User: The target is a bacterial integron gene cassette protein.

Target sequence: MKFQNQPSVCFGIKESKGEFDGKAFSSTTFYLPADMAGNQSGRAIGVVTTPHKFGDASEFAKWAHLEKSFPVGGVPVLCDFDVVAGRDANGKDQAKLMLVGIRPAPANKG

Starting nanobody: EVQLVESGGGVVQPGGSLRLSCVASRITFSFGLMAWYRQTPGNQRDWLATIPRSGSTLYADSVKGRFTVSRDNAKNTVYLQMNSLRPEDTALYYCRDMIRDYWGQGTLVTVSS

In silico complex, binder last:
Amino acid sequence: MKFQNQPSVCFGIKESKGEFDGKAFSSTTFYLPADMAGNQSGRAIGVVTTPHKFGDASEFAKWAHLEKSFPVGGVPVLCDFDVVAGRDANGKDQAKLMLVGIRPAPANKG
Amino acid sequence: EVQLVESGGGVVQPGGSLRLSCVASRITFSFGLMAWYRQTPGNQRDWLATIPRSGSTLYADSVKGRFTVSRDNAKNTVYLQMNSLRPEDTALYYCRDMIRDYWGQGTLVTVSS
Repeated sequence: MKFQNQPSVCFGIKESKGEFDGKAFSSTTFYLPADMAGNQSGRAIGVVTTPHKFGDASEFAKWAHLEKSFPVGGVPVLCDFDVVAGRDANGKDQAKLMLVGIRPAPANKG
Repeated sequence: EVQLVESGGGVVQPGGSLRLSCVASRITFSFGLMAWYRQTPGNQRDWLATIPRSGSTLYADSVKGRFTVSRDNAKNTVYLQMNSLRPEDTALYYCRDMIRDYWGQGTLVTVSS
């Protein structure tokens, strides 16, 4: 199931390219917000990020002009996601979230 | 500081129905991609349903046709209507913001005679 134009904030990007064990790799990783989990043993305060790959390493350069915005509140973005339903090895239902598009949000956001 | 609070759990007989609610607050960074999960006594969390802000829906095969996810974007609320409940539906039910990987505290549903 695909859905588009989901608003978020990107706090960082990281390119990765090279070769390991005869296999090339090329990616760009986008760091989107997640909350620190509380549980019955205690509370948590703050924001962390989780990594989401999208595109190859060349995607990084498209964002380089926004470098100064990332550490100062991040870059507002629109994300496209795909959710794939399936089952794990034990037959339990699960869903995998995949980032399939990301771009800076429009300036008239409010 | 997103907060998700589930409610509507309780004890119900087999064949009964419950409607769960999940109210989100401080959702400035929320993607609006919400999901319901449940955790059985074996400590595994099972995905049940996903609903983006647009209202399209995706269901796990195990609950398709019995459970319906919906949302009221004006109230920042997601619902899970559970019908034809069975004893195996007994679990702690969570809502989750799938993008931010944030979970509520859960609401307990018990299906027993």

Reply: However plausible they look, all the structures and binding effects here are computed, not measured.

User: Numbering each chain sequentially, what does S30G do in the nanobody's CDR1? The serine only grazes target P7.

Reply: It brings a large predicted gain, and this mutant becomes the parent. G30 has no steady contact, but binder E1 and V2 now meet target A37, and the binder's T28 backbone hydrogen-bonds to target D35, while binder R100 loses its salt bridge there. Glycine's flexibility may let the loop settle against the target.

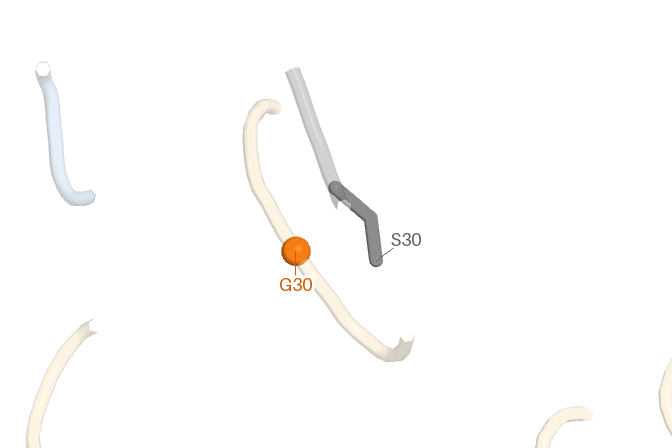
S30G, with no target residue near enough to draw; close-ups show old side chains in gray, new ones in orange and target residues in blue. Only one of the repeated predictions is pictured each time, with dashes for its possible hydrogen bonds; the discussion ignores those that don't recur across predictions.

User: What about F29Y, S56F and Y102I? Binder F29 lies against target P33, A34, D35 and V47, S56 in CDR2 brushes target M1, and Y102 in CDR3 touches target A34 and hydrogen-bonds to D35.

Reply: Computed binding goes down sharply, and no reliable pose emerges. Disturbing both aromatic rings near target D35 may be costly, but no swap is isolated.

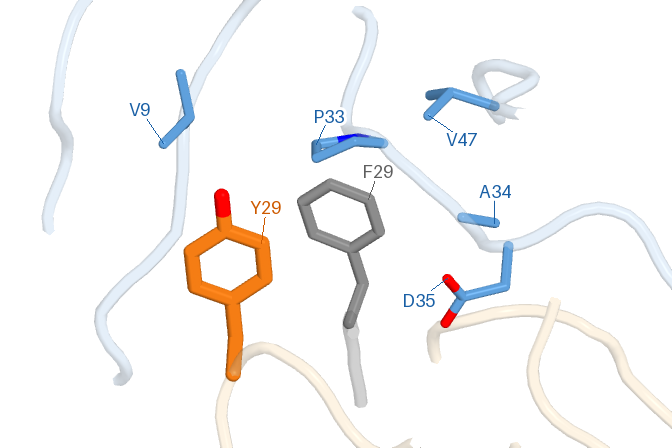
F29Y overlaid on the parent's pose, with target V9, P33, A34, D35 and V47.

User: And R53Y, I99V and Y102F? R53 in CDR2 grazes target F3, I99 in CDR3 contacts target F3, F81 and L97, and Y102 bonds to target D35.

Reply: The modelled interface deteriorates badly, and the pose shifts. Y53 reaches target Q6 and P7, V99 keeps only F81, and F102 touches D35 without hydrogen bonds. The shorter valine and the missing hydroxyl could both contribute.

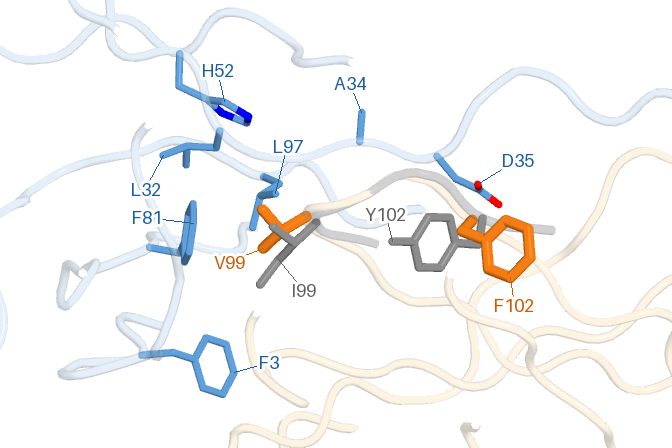
I99V and Y102F, with target F3, L32, A34, D35, H52, F81 and L97.

User: Suppose Y102F, at that same D35 contact, comes with L33S. Binder L33 in CDR1 rests on target F3, V83 and L97.

Reply: That mutant is far less likely to bind, by the model, and has no dependable pose. A small polar serine probably covers this hydrophobic patch poorly, though Y102F may share the blame.

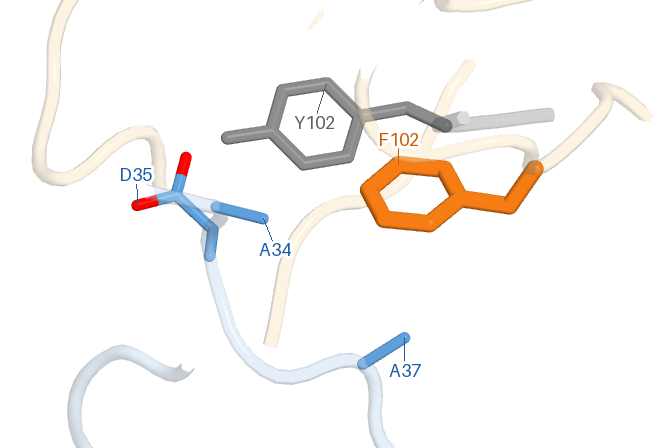
Y102F, with target A34, D35 and A37.

User: How about L33M with T50R? Binder L33 sits on that patch, and binder T50 in CDR2 touches its V83.

Reply: Predicted affinity decreases steeply, with no convincing placement. Methionine stays hydrophobic but changes shape, while arginine brings bulk and charge to a nonpolar surface. Either could be responsible.

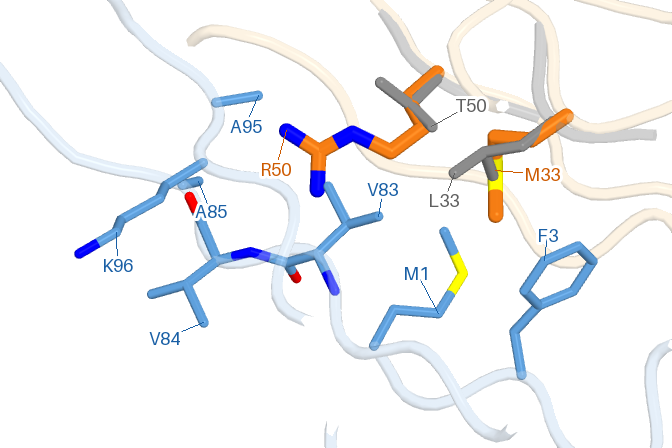
L33M and T50R overlaid on the parent's pose, with target M1, F3, V83, V84, A85, A95 and K96.

User: What happens with F29L and I99L? F29 covers target P33 to D35 and V47, and I99 meets target F3, F81 and L97.

Reply: The predicted loss is large, and the pose is uncertain. Both swaps preserve hydrophobicity, which suggests that shape matters at one or both sites.

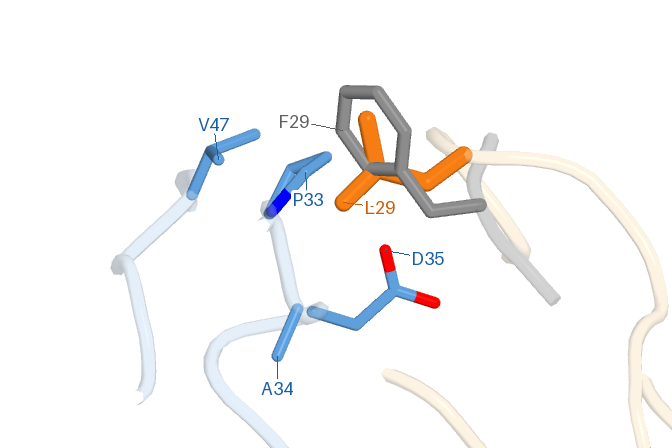
F29L, with target P33, A34, D35 and V47.

User: And S56L with R100K? S56 skims target M1, and R100 in CDR3 leans on target A34.

Reply: Computed binding falls a long way, without a trustworthy pose. Lysine keeps the charge and S56 has little contact to lose, so the contacts don't explain it.

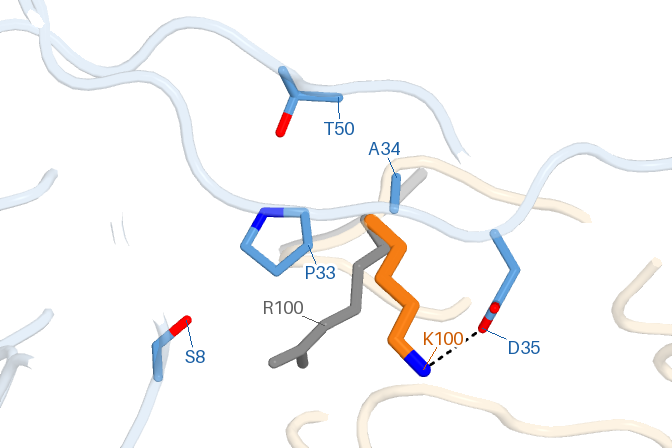
R100K, with target S8, P33, A34, D35 and T50.

User: What of L58E with I99V? L58 in CDR2 lies on target M1, V83 and A85, and I99 on target F3, F81 and L97.

Reply: The model finds this mutant much less likely to bind and cannot place it reliably. Glutamate puts charge against nonpolar residues and valine shortens a hydrophobic contact, so both are suspects.

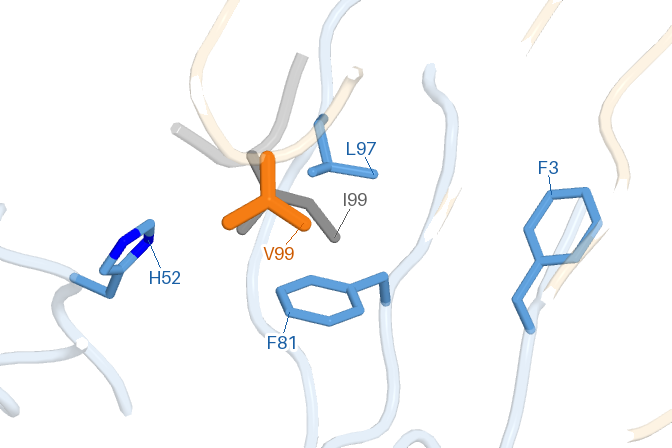
I99V, with target F3, H52, F81 and L97.

User: What does I99L do alone, where isoleucine touches target F3, F81 and L97?

Reply: It causes a large predicted loss. L99 keeps F81 and L97 but misses F3, while binder L58 leaves target A85 and binder M98 leaves target L97. In this parent, moving the side chain's branch point seems to unsettle the surrounding packing.

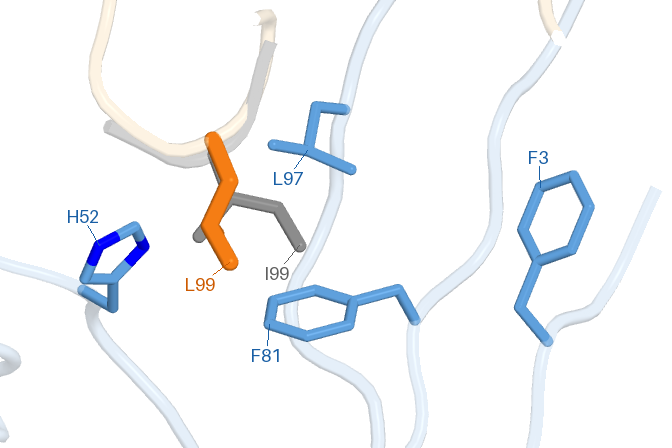
I99L, with target F3, H52, F81 and L97.

User: And I99L together with G32N and P52T? Besides I99's hydrophobic contacts, binder G32 in CDR1 grazes target F3, and binder P52 in CDR2 touches target M1 and F3.

Reply: Predicted affinity decreases, though less than with I99L alone. N32 packs against F3, T52 keeps proline's partners, and L99 retains isoleucine's, but binder E1 loses target A37, R43 and A44. The added swaps may partly cushion the leucine.

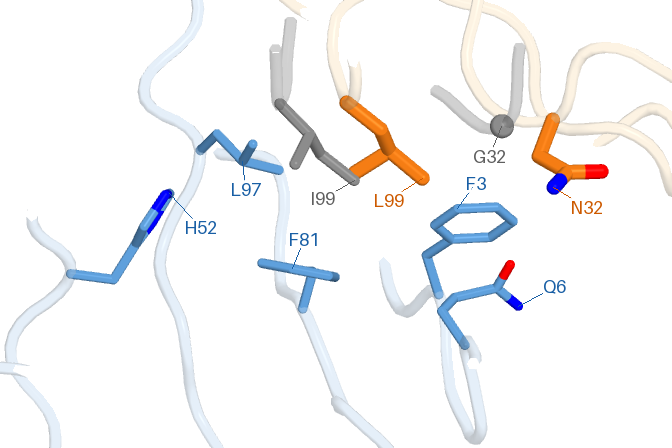
I99L and G32N, with target F3, Q6, H52, F81 and L97.

User: What about R53Y by itself? The arginine hardly touches target F3.

Reply: The modelled interface deteriorates severely, leaving no credible pose. So faint a contact doesn't account for that; perhaps the rigid ring is hard to accommodate.

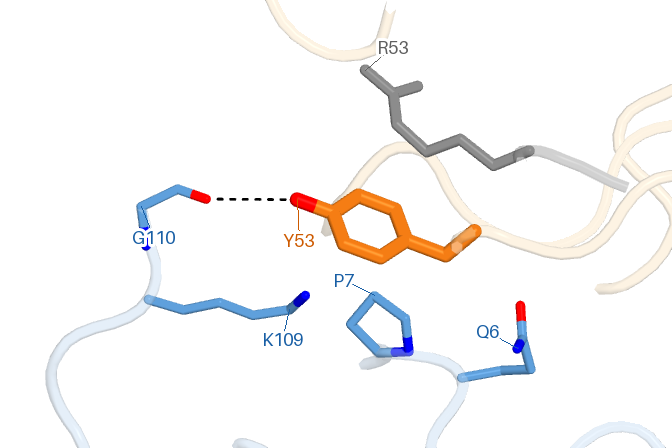
R53Y, with target Q6, P7, K109 and G110.

User: And I99Q, again facing target F3, F81 and L97?

Reply: Computed binding goes down heavily. Q99 holds only F81, and although binder R100 gains a backbone bond to target D35, binder E1 loses target A37, R43 and A44. A polar amide probably suits this hydrophobic cluster poorly.

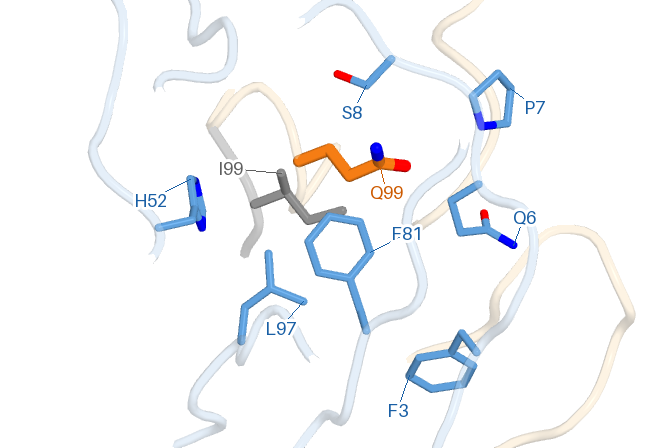
I99Q, with target F3, Q6, P7, S8, H52, F81 and L97.

User: How do L33I, P52A and R100K fare? L33 contacts target F3, V83 and L97, P52 target M1 and F3, and R100 target A34.

Reply: They give a predicted loss. I33 keeps F3 but trades V83 and L97 for F81, A52 lets go of M1, and K100 stays on A34. Thinner hydrophobic coverage is a plausible cause.

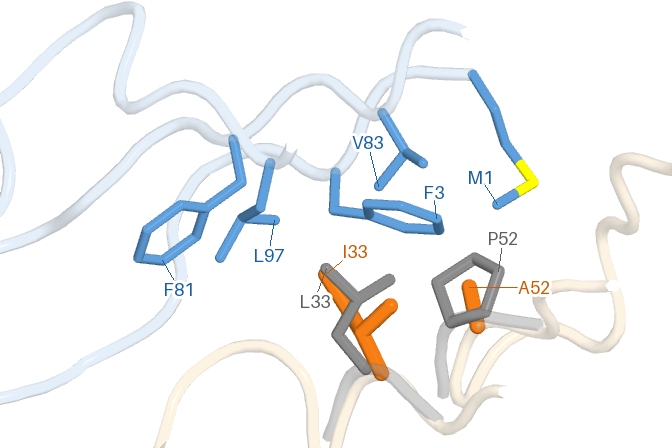
L33I and P52A, with target M1, F3, F81, V83 and L97.

User: What about P52N with S56N? P52 touches target M1 and F3, while S56 just brushes M1.

Reply: Predicted affinity increases, making this the parent. N52 keeps both contacts and hydrogen-bonds to the target's K2 backbone, N56 packs against M1, and binder R53 settles on F3. Binder W47 does lose its backbone bond to target D93. The amides may suit the start of the target chain, offering both packing and hydrogen bonding, but their contributions can't be separated.

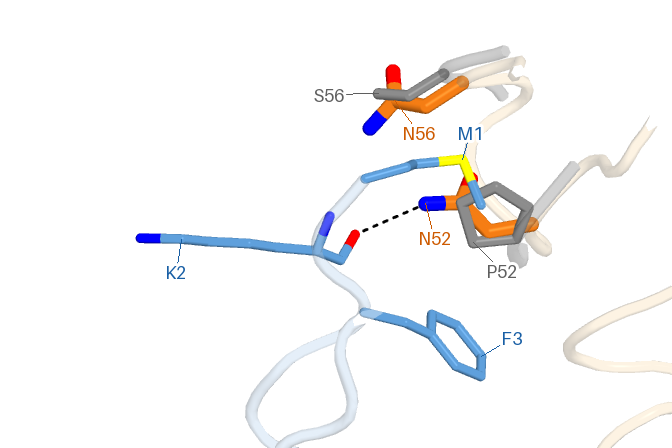
P52N and S56N, with target M1, K2 and F3.

User: And G32K, I99L and R100I? G32 grazes target F3, I99 meets target F3, F81 and L97, and R100 touches target A34.

Reply: The modelled interface improves, and all three swaps pass into the new parent. K32 packs against F3, L99 holds F81 and L97, and I100 stays on A34. The binder's G30 backbone bonds to target D35, and W47 regains its bond to target D93. Lysine's long aliphatic stem may cover F3 as leucine leaves it, which could explain why I99L is tolerated here, though no swap earns the credit alone.

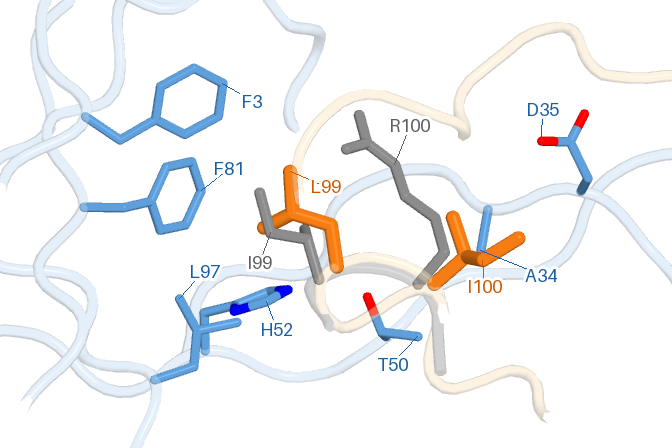
I99L and R100I, with target F3, A34, D35, T50, H52, F81 and L97.

User: What follows from N52S, S54A and N56G in CDR2? N52 touches target M1 and F3, S54 has no lasting contact, and N56 rests on M1.

Reply: A large predicted loss follows. S52 keeps only F3, A54 stays out of contact, and G56 hardly reaches M1. Binder E1 and V2 also leave target A37. The smaller side chains probably leave M1 poorly held.

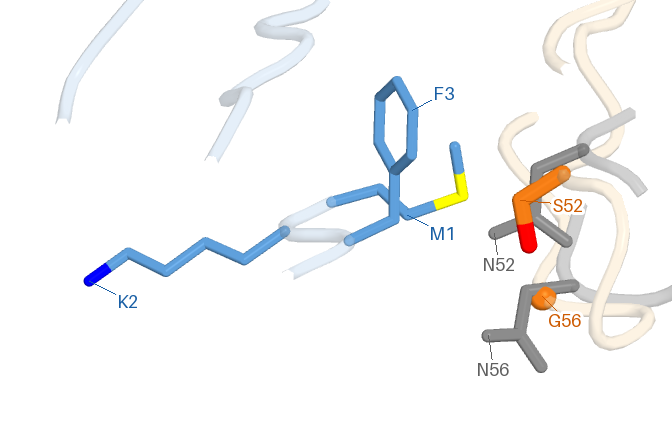
N52S and N56G, with target M1, K2 and F3.

User: And I51F? This CDR2 isoleucine has no steady contact with the target.

Reply: The mutant is less likely to bind, by the model. F51 only skims target M1, while binder T50 loses M1, D46 loses packing on target K92, and W47 loses its backbone bond to target D93. The larger ring may displace neighbouring binder residues.

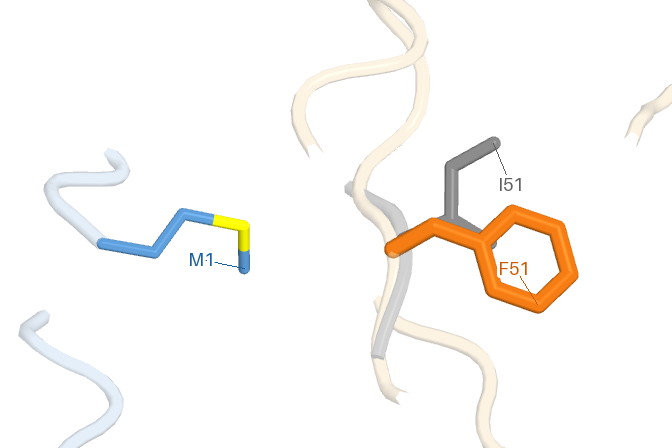
I51F, with target M1.

User: What does R53T do? In this parent, R53 lies on target F3 and hydrogen-bonds to target Q6.

Reply: Computed binding is essentially unchanged, so the parent stays. T53 keeps F3 without the Q6 bond, suggesting that neither this bond nor the positive charge adds much.

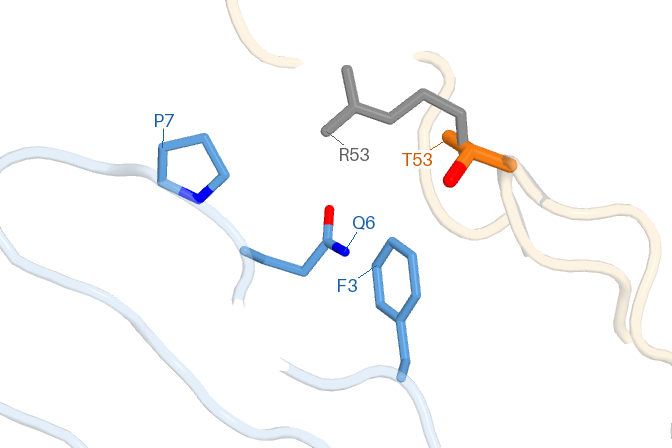
R53T, with target F3, Q6 and P7.

User: And F29V, L58A and Y102H? F29 covers target P33 to D35 and V47, L58 target M1, V83 and A85, and Y102 now touches target A37.

Reply: Predicted affinity decreases drastically, and no firm pose remains. All three side chains shrink, probably stripping packing from separate parts of the interface.

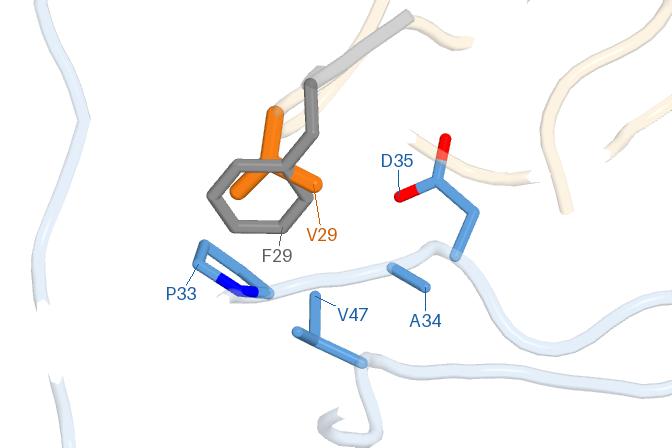
F29V, with target P33, A34, D35 and V47.

User: Which design comes out best overall?

Reply: The parent carrying S30G, G32K, P52N, S56N, I99L and R100I. It has a confidently modelled interface and a large predicted gain over the start.

Its sequence: EVQLVESGGGVVQPGGSLRLSCVASRITFGFKLMAWYRQTPGNQRDWLATINRSGNTLYADSVKGRFTVSRDNAKNTVYLQMNSLRPEDTALYYCRDMLIDYWGQGTLVTVSS

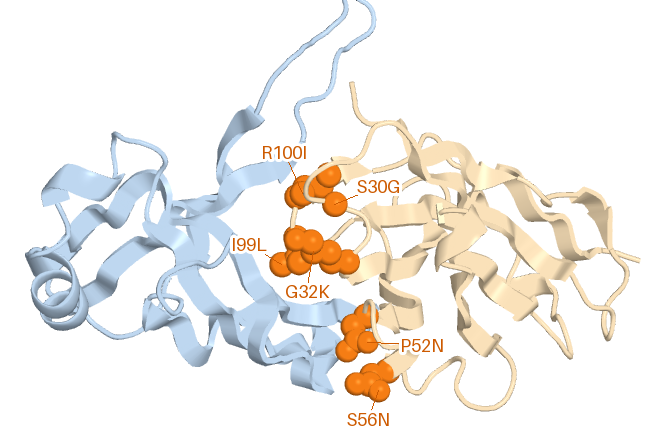
The whole final complex, with the target pale blue, the binder pale orange and side chains that differ from the start as orange spheres.

User: So what does this target want from a binder?

Reply: The predictions favor close coverage of the target's hydrophobic surface at M1, F3, F81, V83, A85 and L97. Binder L33, L58 and isoleucine or leucine at 99 supply it, with leucine favored only alongside K32 and I100. Asparagines at binder 52 and 56 cover target M1, while 53 accepts arginine or threonine.

Around target D35, they favor glycine at binder 30, the one gain traced to a single swap, with CDR1 backbone hydrogen bonds and the F29 ring alongside. Binder I100 and Y102 add packing on target A34 and A37. Framework residues also contribute, though no mutant tests them: binder E1 and V2 meet target A37, D46 forms a salt bridge with target K92, and W47 lies along target D93 to A95.

The model disfavors glutamine at binder 99, phenylalanine at 51 and tyrosine at 53. On weaker evidence, from combined swaps, it also argues against replacing binder F29, L33 or Y102, putting charge at 50 or 58, and shrinking 52 and 56.